# A Minibinder Against a Short-Chain Dehydrogenase/Reductase: A Mutational Case Study

Target, a short-chain dehydrogenase/reductase (SDR) from Novosphingobium, possibly one domain of it: MTSSIPATTPAEHERVQRLQSMSADKIAPLVAYLASDLSKDVTNQIFAVRKNEIALFCKPRPIRSMTKVEGWTPEAIAHELVPSFRSSFARADEVSAHVFPYDAI

Starting binder, a 65-residue minibinder: SFYDEIVSRIEEMFNDPDEKLIRIDFPKGKAAYLYLYEDEKGKYAVIISVDEAENAEPPFVYKLN

Modelled complex:
């Protein structure tokens, strides 16, 4: 059994402290609230907890749309829809990078 | 207590590097899915409340790493 994680630089020390400040007892109050009768009208919500911050996510909504009255074909999608939507495409790993543009307290 | 059970369950998740998603069942058919993520700013948890009528399966969540 290894005894400890060495902390050798100021940056590594700060990183360890930030990780250790997020713990189960920061998350459990919300979970316990959601388990209680106090939350009987709270369902289908998406929360995030980091340190002492609780955030509420919006639910997915359309952000772009395009209508083709004559109907769509794969070629029309490629030539018309995708060029319009491309700047709004998200990468699979972008969620964490853009979710919190600020540090938690 | 039930609160202590919740804390203990989440601590198990923190101590297991392979466990990033748990489901905690509540009384009266409610539940929560708890996802644990980490980025350069630290760890955070996403909690999704559900009931059995609307979502019997885990909600879709992007894999972050």
């Amino acid at each position: 059994m290894t005894s400890s994680i060495p902390a050798t630089t100021p940056a590594e020390h700060e990183r360890v402290q930030r990780l250790q400040s997020m713990s189960a007892d920061k998350i459990a109050p919300l979970v316990a609230y959601l388990a209680s009768d106090l939350s009987k009208d709270v369902t289908n919500q998406i929360f995030a907890v980091r340190k002492n911050e609780i955030a509420l996510f919006c639910k997915p909504r359309p952000i772009r749309s395009m209508t083709k009255v004559e109907g769509w074909t794969p070629e029309a999608i490629a030539h018309e829809l995708v060029p319009s939507f491309r700047s709004s495409f998200a990468r699979a790993d972008e969620v964490s990078a853009h979710v919190f543009p600020y540090d938690a307290i | 207590s039930f609160y202590d059970e919740i804390v203990s369950r989440i601590e198990e998740m923190f101590n297991d590097p392979d466990e990033k998603l748990i489901r905690i069942d509540f009384p009266k058919g409610k539940a929560a899915y708890l996802y644990l993520y980490e980025d350069e700013k630290g760890k955070y948890a996403v909690i999704i409340s559900v009931d059995e009528a609307e979502n019997a399966e885990p909600p879709f969540v992007y894999k972050l790493n």

SDR enzymes are a large family of oxidoreductases that use NAD(H) or NADP(H). Everything said here about structure and binding is computed: the complexes are modelled, and each effect is read from the model's own assessment of the interface, not from an experiment.

The site on the target combines a helical surface, roughly Ser21 to Ala35, with a strand running from Asn44 to Arg50 and loops around Asp37 to Thr43 and Glu94 to Asp103. The binder's first helix lays Phe2, Tyr3, Ile6, Ile10 and Phe14 along the target helices, with Ala28 and Ala32 near the center. Its third strand pairs backbone to backbone with the target strand: binder Ala45 with target Val49, Ile47 with Phe47, and Ser49 with Asn44 and Gln45. At the edges, binder Lys28 forms a salt bridge with target Asp37, and binder Lys41 another with target Asp103.

Each variant below is compared with the reference, the best design so far, which is at first the starting binder.

## 1. L34H with I47V

This variant changes two strand residues, L34H in strand 2 and I47V in strand 3, and its predicted affinity is lower. In the reference, Leu34 rests against target Ile27, while Ile47 contacts target Leu30 and Val49. The model no longer places the variant reliably, so its new contacts cannot be read. A polar histidine probably suits the nonpolar surface at Ile27 poorly, but the two mutations are not separated. The reference stays.

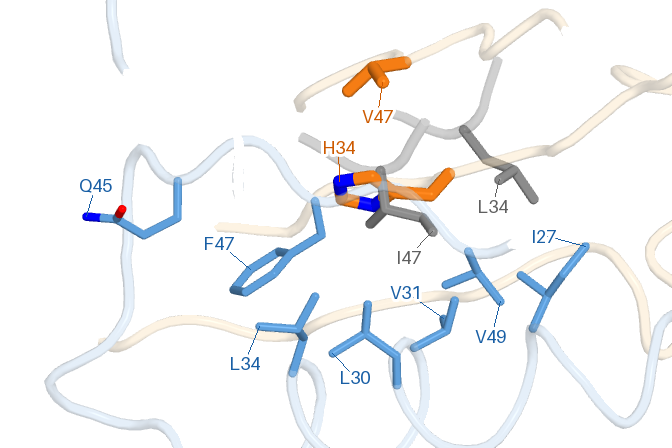
Close-up of L34H and I47V, laid onto the earlier design's pose, with the old side chains gray, the new ones orange and target residues, including Ile27, Leu30 and Val49, blue. In every panel, a dashed line is a polar contact in that particular model; the discussion ignores those that don't recur across predictions.

## 2. P27T with G42M

P27T lies in a loop and G42M at the start of strand 3; together they bring no predicted change in affinity. Pro27 only grazes target Ala35, and Thr27 loses even that. Met42 gains more, reaching target Arg50, Ser96 and Phe100 where glycine has no side chain to offer. However, the salt bridge from binder Lys41 to target Asp103 disappears, which may offset the added contact. The reference is kept.

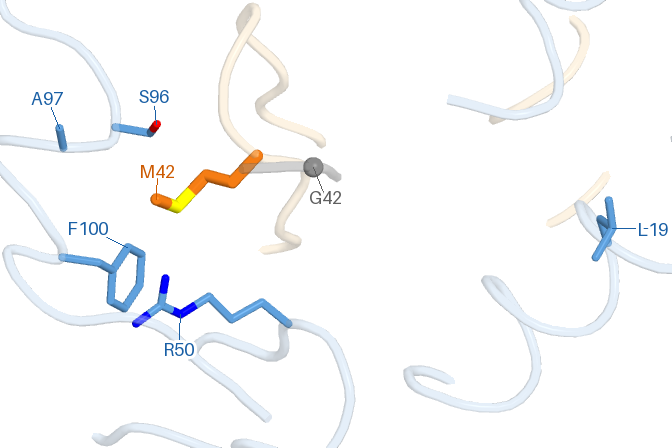
Close-up of G42M, with target residues Leu19, Arg50, Ser96, Ala97 and Phe100.

## 3. E52D

The E52D mutation, in strand 3, is predicted to be neutral. Neither the glutamate nor the shorter aspartate holds a lasting contact with the target, and both carry the same negative charge, so a flat result is unsurprising. One hydrogen bond elsewhere, from binder Lys30 to the backbone of target Val42, is lost without visible cost. The reference does not change.

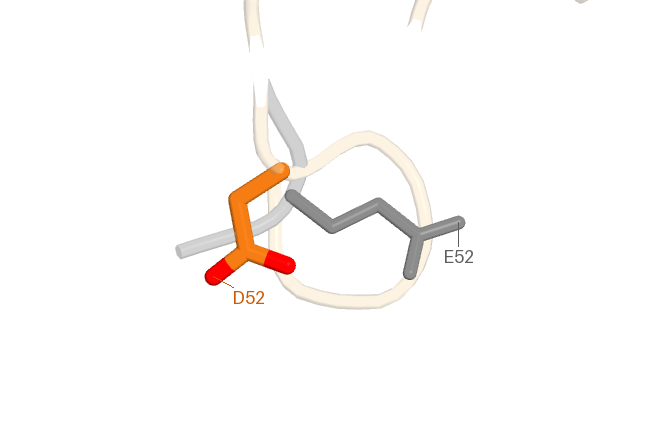
Close-up of E52D, where no target residue is close enough to be drawn.

## 4. Y3S with G42L

Y3S on the first helix and G42L on strand 3 leave predicted affinity about where it was. Tyr3 lies against target Ala28 and Ala32; the small Ser3 keeps only a slight touch on Ala32. Leu42, meanwhile, gains contact with target Arg50 and Lys51. The nonpolar contact added at one end may compensate for what is lost at the other, though only separate variants could show it. The reference stands.

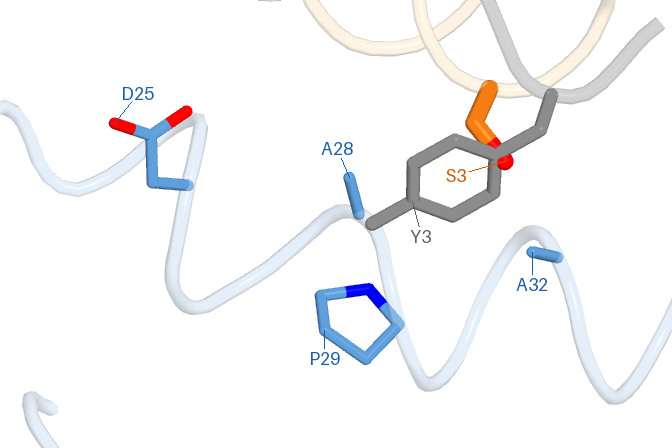
Close-up of Y3S, with target residues Asp25, Ala28, Pro29 and Ala32.

## 5. I6D

I6D, in the middle of the first helix, is expected to hurt binding. Ile6 sits against target Ala28, Val31 and Ala32, a wholly nonpolar patch. With aspartate there, the model finds no dependable placement for the residue. The likely reason is that a negative charge gains nothing from such a surface and pays to leave water. This mutation is not carried forward.

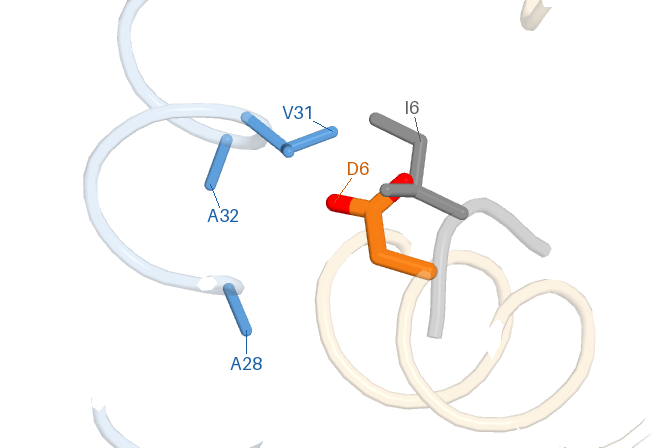
Close-up of I6D, with target residues Ala28, Val31 and Ala32.

## 6. A45I

A45I enlarges a strand 3 side chain, and the predicted effect is nil. Both alanine and isoleucine touch target Ile27, and both keep the backbone pairing with target Val49. Isoleucine offers more nonpolar surface, but small shifts elsewhere accompany it: binder Glu40 reaches target His98, while binder Ile47 leaves Val49. The reference remains as it was, with Ala45.

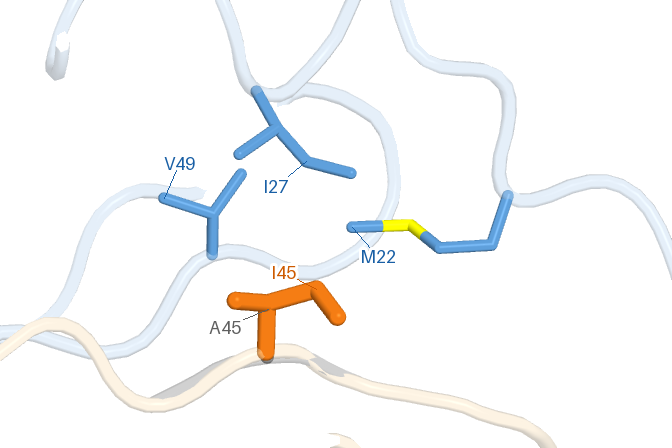
Close-up of A45I, with target residues Met22, Ile27 and Val49.

## 7. K63N

Near the binder's C-terminus, K63N makes no predicted difference. Lys63 has no stable partner on the target, and Asn63 only brushes Glu94, so little is at stake at the position itself. Contacts elsewhere rearrange in both directions: binder Asp39 gains a hydrogen bond to target Ser96, and binder Tyr44 leaves Phe100. Lys63 stays in the reference.

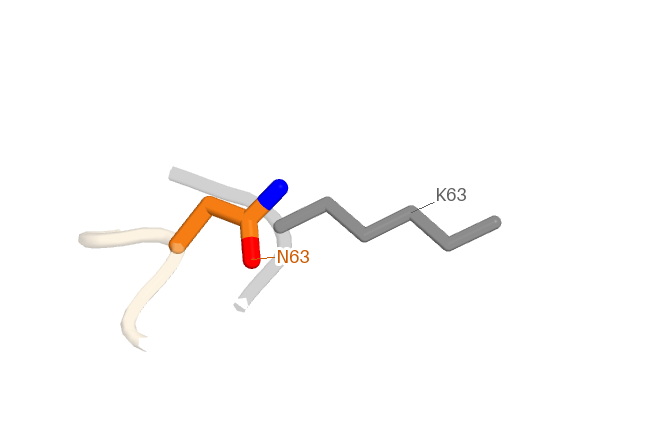
Close-up of K63N, where no target residue is close enough to be drawn.

## 8. A45I with K63S

Here A45I returns, now joined by K63S, and the pair gives a predicted gain. Ile45 again contacts target Ile27 and pairs with Val49, while Ser63 lightly touches target Val95 and Ser96. Binder Asp39 also forms a salt bridge with target Arg50, a sound match of opposite charges. Since A45I alone is neutral and K63S is not tested alone, the gain belongs to the combination. Both mutations enter the reference.

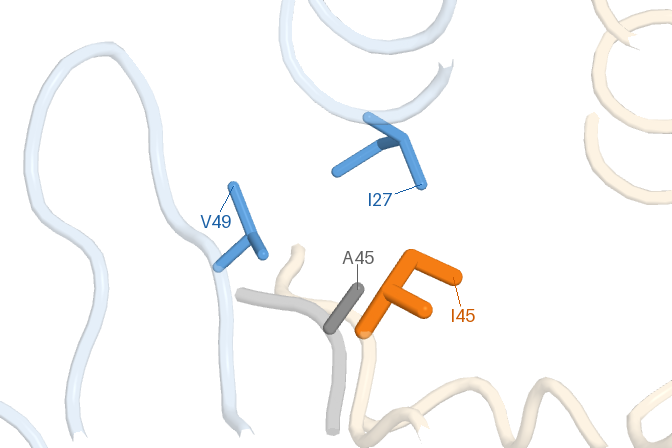
Close-up of A45I, with target residues Ile27 and Val49.

## 9. P59A

P59A trims a loop residue, and predicted affinity holds steady. Pro59 contacts target Ile46; Ala59 is too small to keep that contact. In its place, binder Phe60 and Leu64 settle against target Phe57, and this nonpolar replacement may be why the loss goes unnoticed. The reference keeps Pro59.

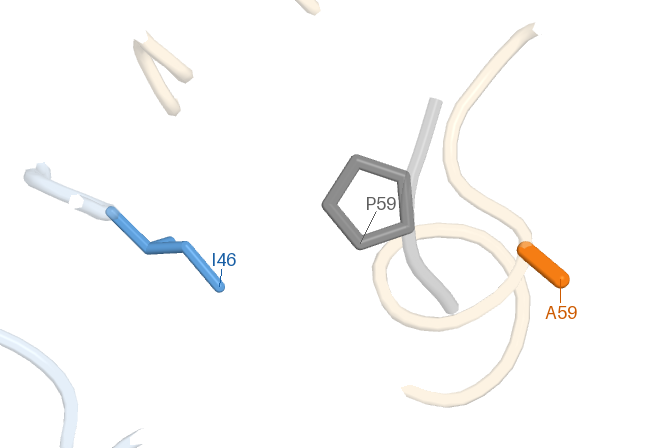
Close-up of P59A, with target residue Ile46.

## 10. V7E with E54Y

V7E falls on the first helix and E54Y in a loop after strand 3; the two together are a predicted loss. Val7 lightly touches target Ala24, Asp25 and Ala28. Glu7 presses closer to Asp25 and Ala28, which probably sets two negative charges near each other. Residue 54 grazes target Asn44 before and after. The salt bridge between binder Asp39 and target Arg50 also goes, so the blame cannot be fixed on one mutation. Neither is kept.

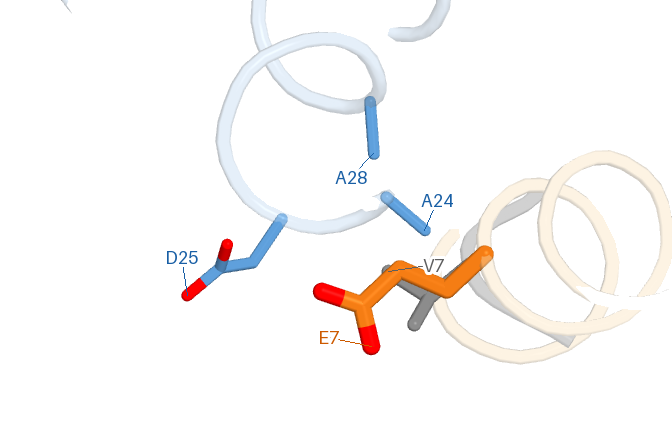
Close-up of V7E, with target residues Ala24, Asp25 and Ala28.

## 11. D39N

D39N, at the end of strand 2, has a positive predicted effect. Asp39 holds a salt bridge with target Arg50; Asn39 gives that up and instead hydrogen-bonds to the backbone of target Val99. Binder Lys41 newly touches target Pro101 and Tyr102, and binder Lys43 touches Met22. An uncharged amide can hydrogen-bond without a charged partner, which may help here, but the contacts do not fully explain a gain that costs a salt bridge. Asn39 joins Ile45 and Ser63 in the reference.

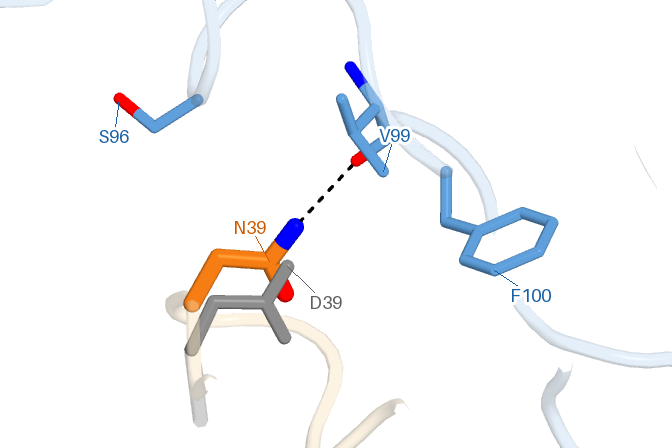
Close-up of D39N, with the old binder laid onto the new pose and target residues Ser96, Val99 and Phe100.

## 12. N39D with I45V

This variant restores aspartate through N39D and shortens a strand 3 side chain through I45V; no change in affinity is predicted. Asp39 recovers its salt bridge with target Arg50 and loses the bond to the backbone of Val99. Val45 keeps both the contact with target Ile27 and the pairing with Val49, as expected of another nonpolar residue. Any opposing effects of the two mutations would be hidden here. Asn39 and Ile45 stay.

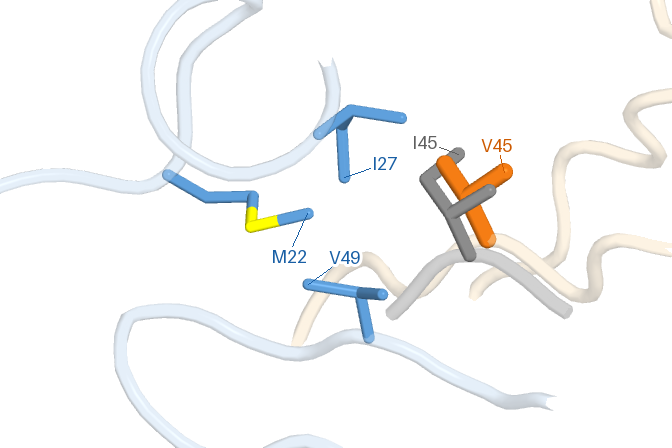
Close-up of I45V, with target residues Met22, Ile27 and Val49.

## 13. V50E

V50E puts a charge near the end of strand 3, and the model predicts no real effect. Valine and glutamate alike make only a faint contact with target Asn44. With so little interface at this position, the change from nonpolar to charged probably has little to disturb. The reference keeps Val50.

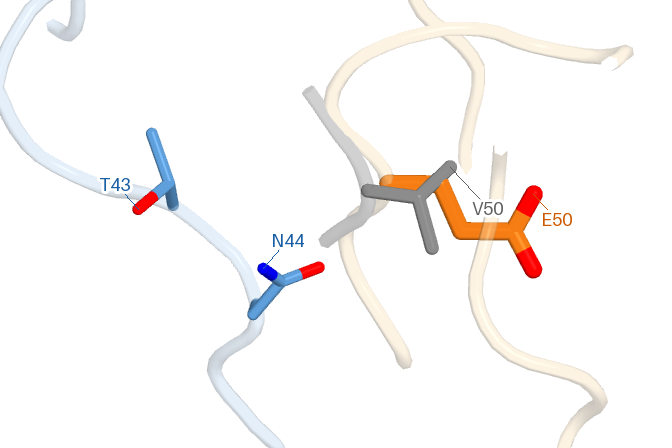
Close-up of V50E, with target residues Thr43 and Asn44.

## 14. I10D with E57I

I10D on the first helix, combined with E57I in a loop, produces a large predicted loss. Ile10 lies against target Ala24, Ile27 and Ala28, while Glu57 has no steady partner. The model cannot place the variant with any certainty. A charged aspartate facing three nonpolar side chains is the likelier culprit, though E57I is not tested apart from it. Both mutations are dropped.

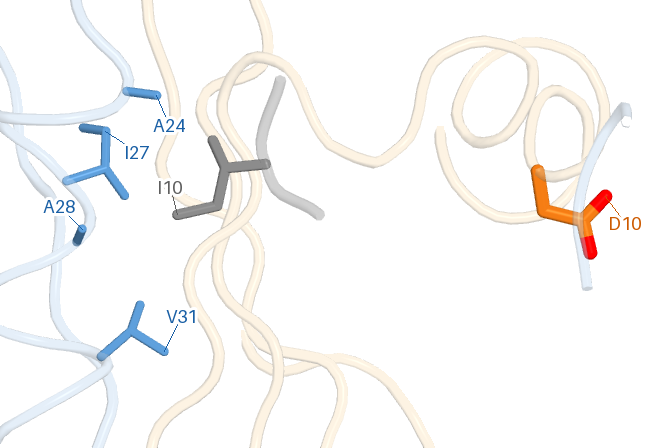
Close-up of I10D, laid onto the earlier design's pose, with target residues Ala24, Ile27, Ala28 and Val31.

## 15. K28G with E57M

With K28G and E57M, both in loops, predicted affinity is lower. Lys28 forms a salt bridge with target Asp37, and glycine, lacking a side chain, leaves that acid unanswered. Residue 57 meets nothing on the target in either form. Losing the charge pair is a reasonable explanation, but binder Asn39 also loses its bond to the backbone of Val99, and E57M is not isolated. Lys28 and Glu57 remain.

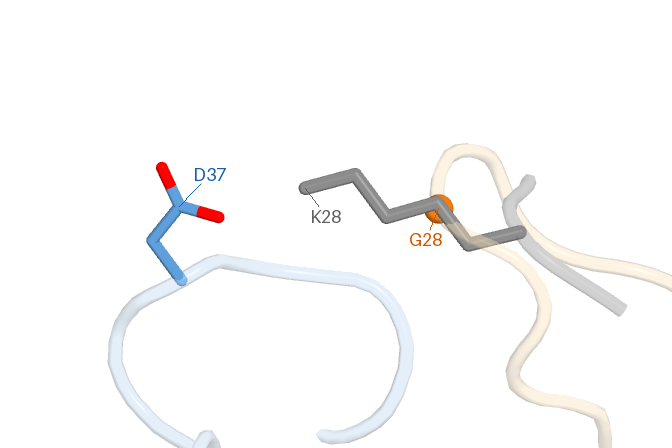
Close-up of K28G, with target residue Asp37.

## 16. I48Q

I48Q, in strand 3, is expected to hurt. Isoleucine and glutamine both contact target Ile46, so the contact survives while its character changes: a polar amide is probably a poorer partner for a nonpolar side chain. Binder Tyr44 gains a hydrogen bond to target Arg50, but Asn39 loses its bond to the backbone of Val99. The reference retains Ile48.

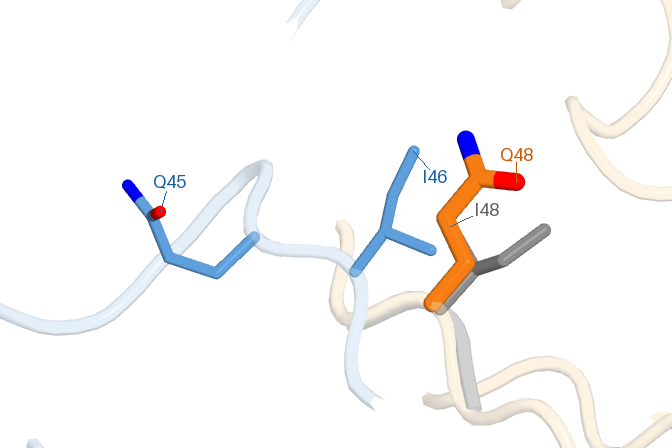
Close-up of I48Q, with target residues Gln45 and Ile46.

## 17. E19Q with N39T

E19Q sits in the loop after the first helix and N39T on strand 2; their combined predicted effect is negative. Residue 19 has no lasting target contact in either form. Thr39 rests against target Ser96 but no longer bonds to the backbone of Val99, perhaps because it lacks asparagine's amide. That loss may matter, although E19Q is not tested separately. Glu19 and Asn39 stay.

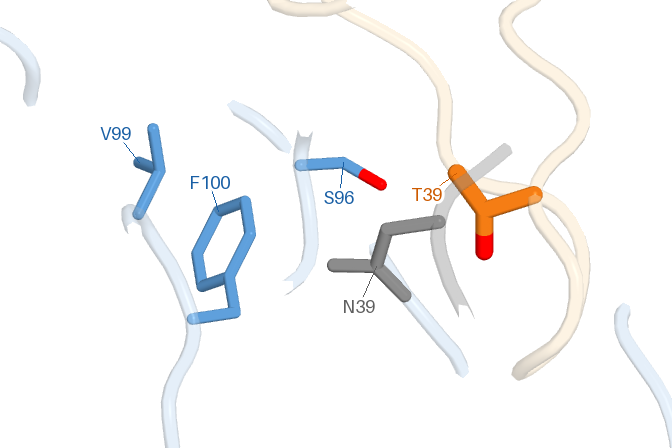
Close-up of N39T, with target residues Ser96, Val99 and Phe100.

## 18. E5D with K43N

E5D on the first helix and K43N on strand 3 together bring a predicted gain. Residue 5 touches nothing on the target before or after. Lys43 contacts target Met22, and Asn43 does not. The whole binder shifts, however: Lys30 now hydrogen-bonds to the backbone of target Ser39 and Val42, Ile45 meets Arg50, and Asn39 loses its bond to Val99. With so much moving, no single contact explains the gain. Asp5 and Asn43 enter the reference.

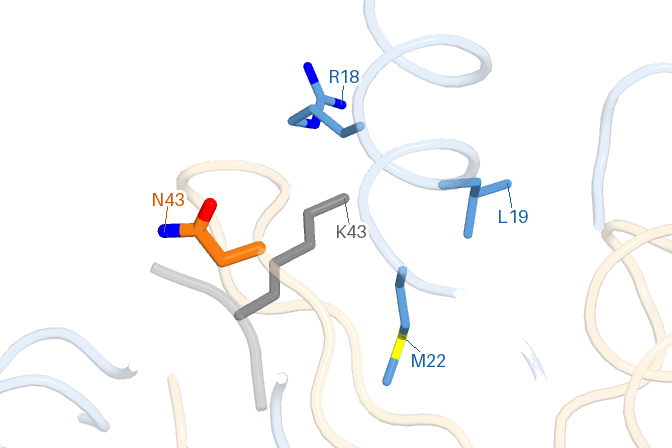
Close-up of K43N, with target residues Arg18, Leu19 and Met22.

## 19. N39D

N39D restores the original aspartate in the shifted pose, and predicted affinity is higher. Asparagine and aspartate both touch target Ser96 only lightly, so the contacts at the position do not explain the gain. The one noted change elsewhere is that binder Glu11 now meets target Ser21. Asp39 replaces Asn39 in the reference.

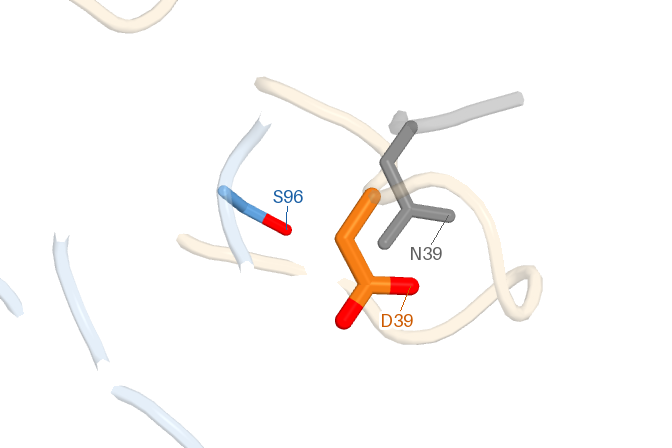
Close-up of N39D, with target residue Ser96.

## The resulting design

The best design is this latest reference. It carries E5D, K43N, A45I and K63S relative to the start, with position 39 back to aspartate, and its predicted affinity is far higher than the starting binder's.

Final binder: SFYDDIVSRIEEMFNDPDEKLIRIDFPKGKAAYLYLYEDEKGNYIVIISVDEAENAEPPFVYSLN

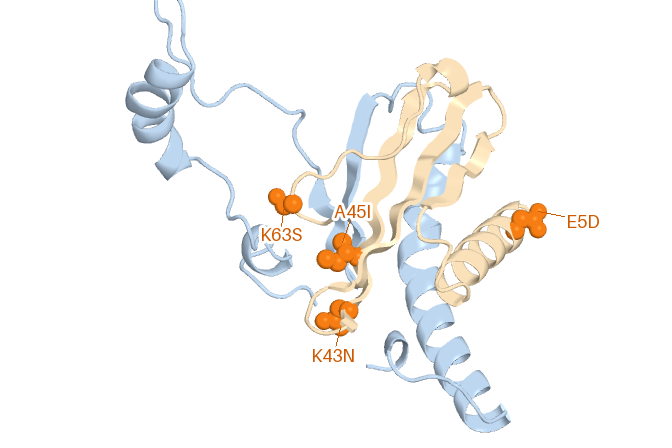
The whole final complex, with the target pale blue, the binder pale orange and the side chains that differ from the start shown as orange spheres.

## What this target wants from a binder

The predictions favor a nonpolar helix face against the target's helical surface. Phe2, Tyr3, Ile6, Ile10 and Phe14 carry it, and aspartate is to be avoided at 6 and, with slightly less certainty, at 10. Tyr3 seems more forgiving, though its serine variant came with a second mutation. Glutamate at 7, near target Asp25, is also best avoided, with the same reservation.

Strand 3 needs to keep its backbone pairing with the target strand. In the final pose this pairing has slid by one residue: Val46 and Ile48, not residues 45 and 47, now pair with target Val49 and Phe47. Nonpolar side chains suit 45 and 48, and glutamine at 48 is unfavorable. Val50 tolerates glutamate in the earlier pose, but it now contacts target Leu34, so that tolerance may not carry over. Histidine at 34 looks risky, though it was tried only alongside I47V.

At the rim, lysine at 28 answers target Asp37 and lysine at 41 answers Asp103. Lys30 bonds repeatedly to the loop around Ser39 and is worth keeping, though it is never mutated. Position 39 depends on its surroundings: asparagine is favored in one pose and aspartate in the next, while threonine does poorly in its one, paired test. Positions with little contact, such as 52 and 63, change little when mutated alone. A larger side chain at 42 adds contacts without a predicted gain, a reminder that more contact is not always better.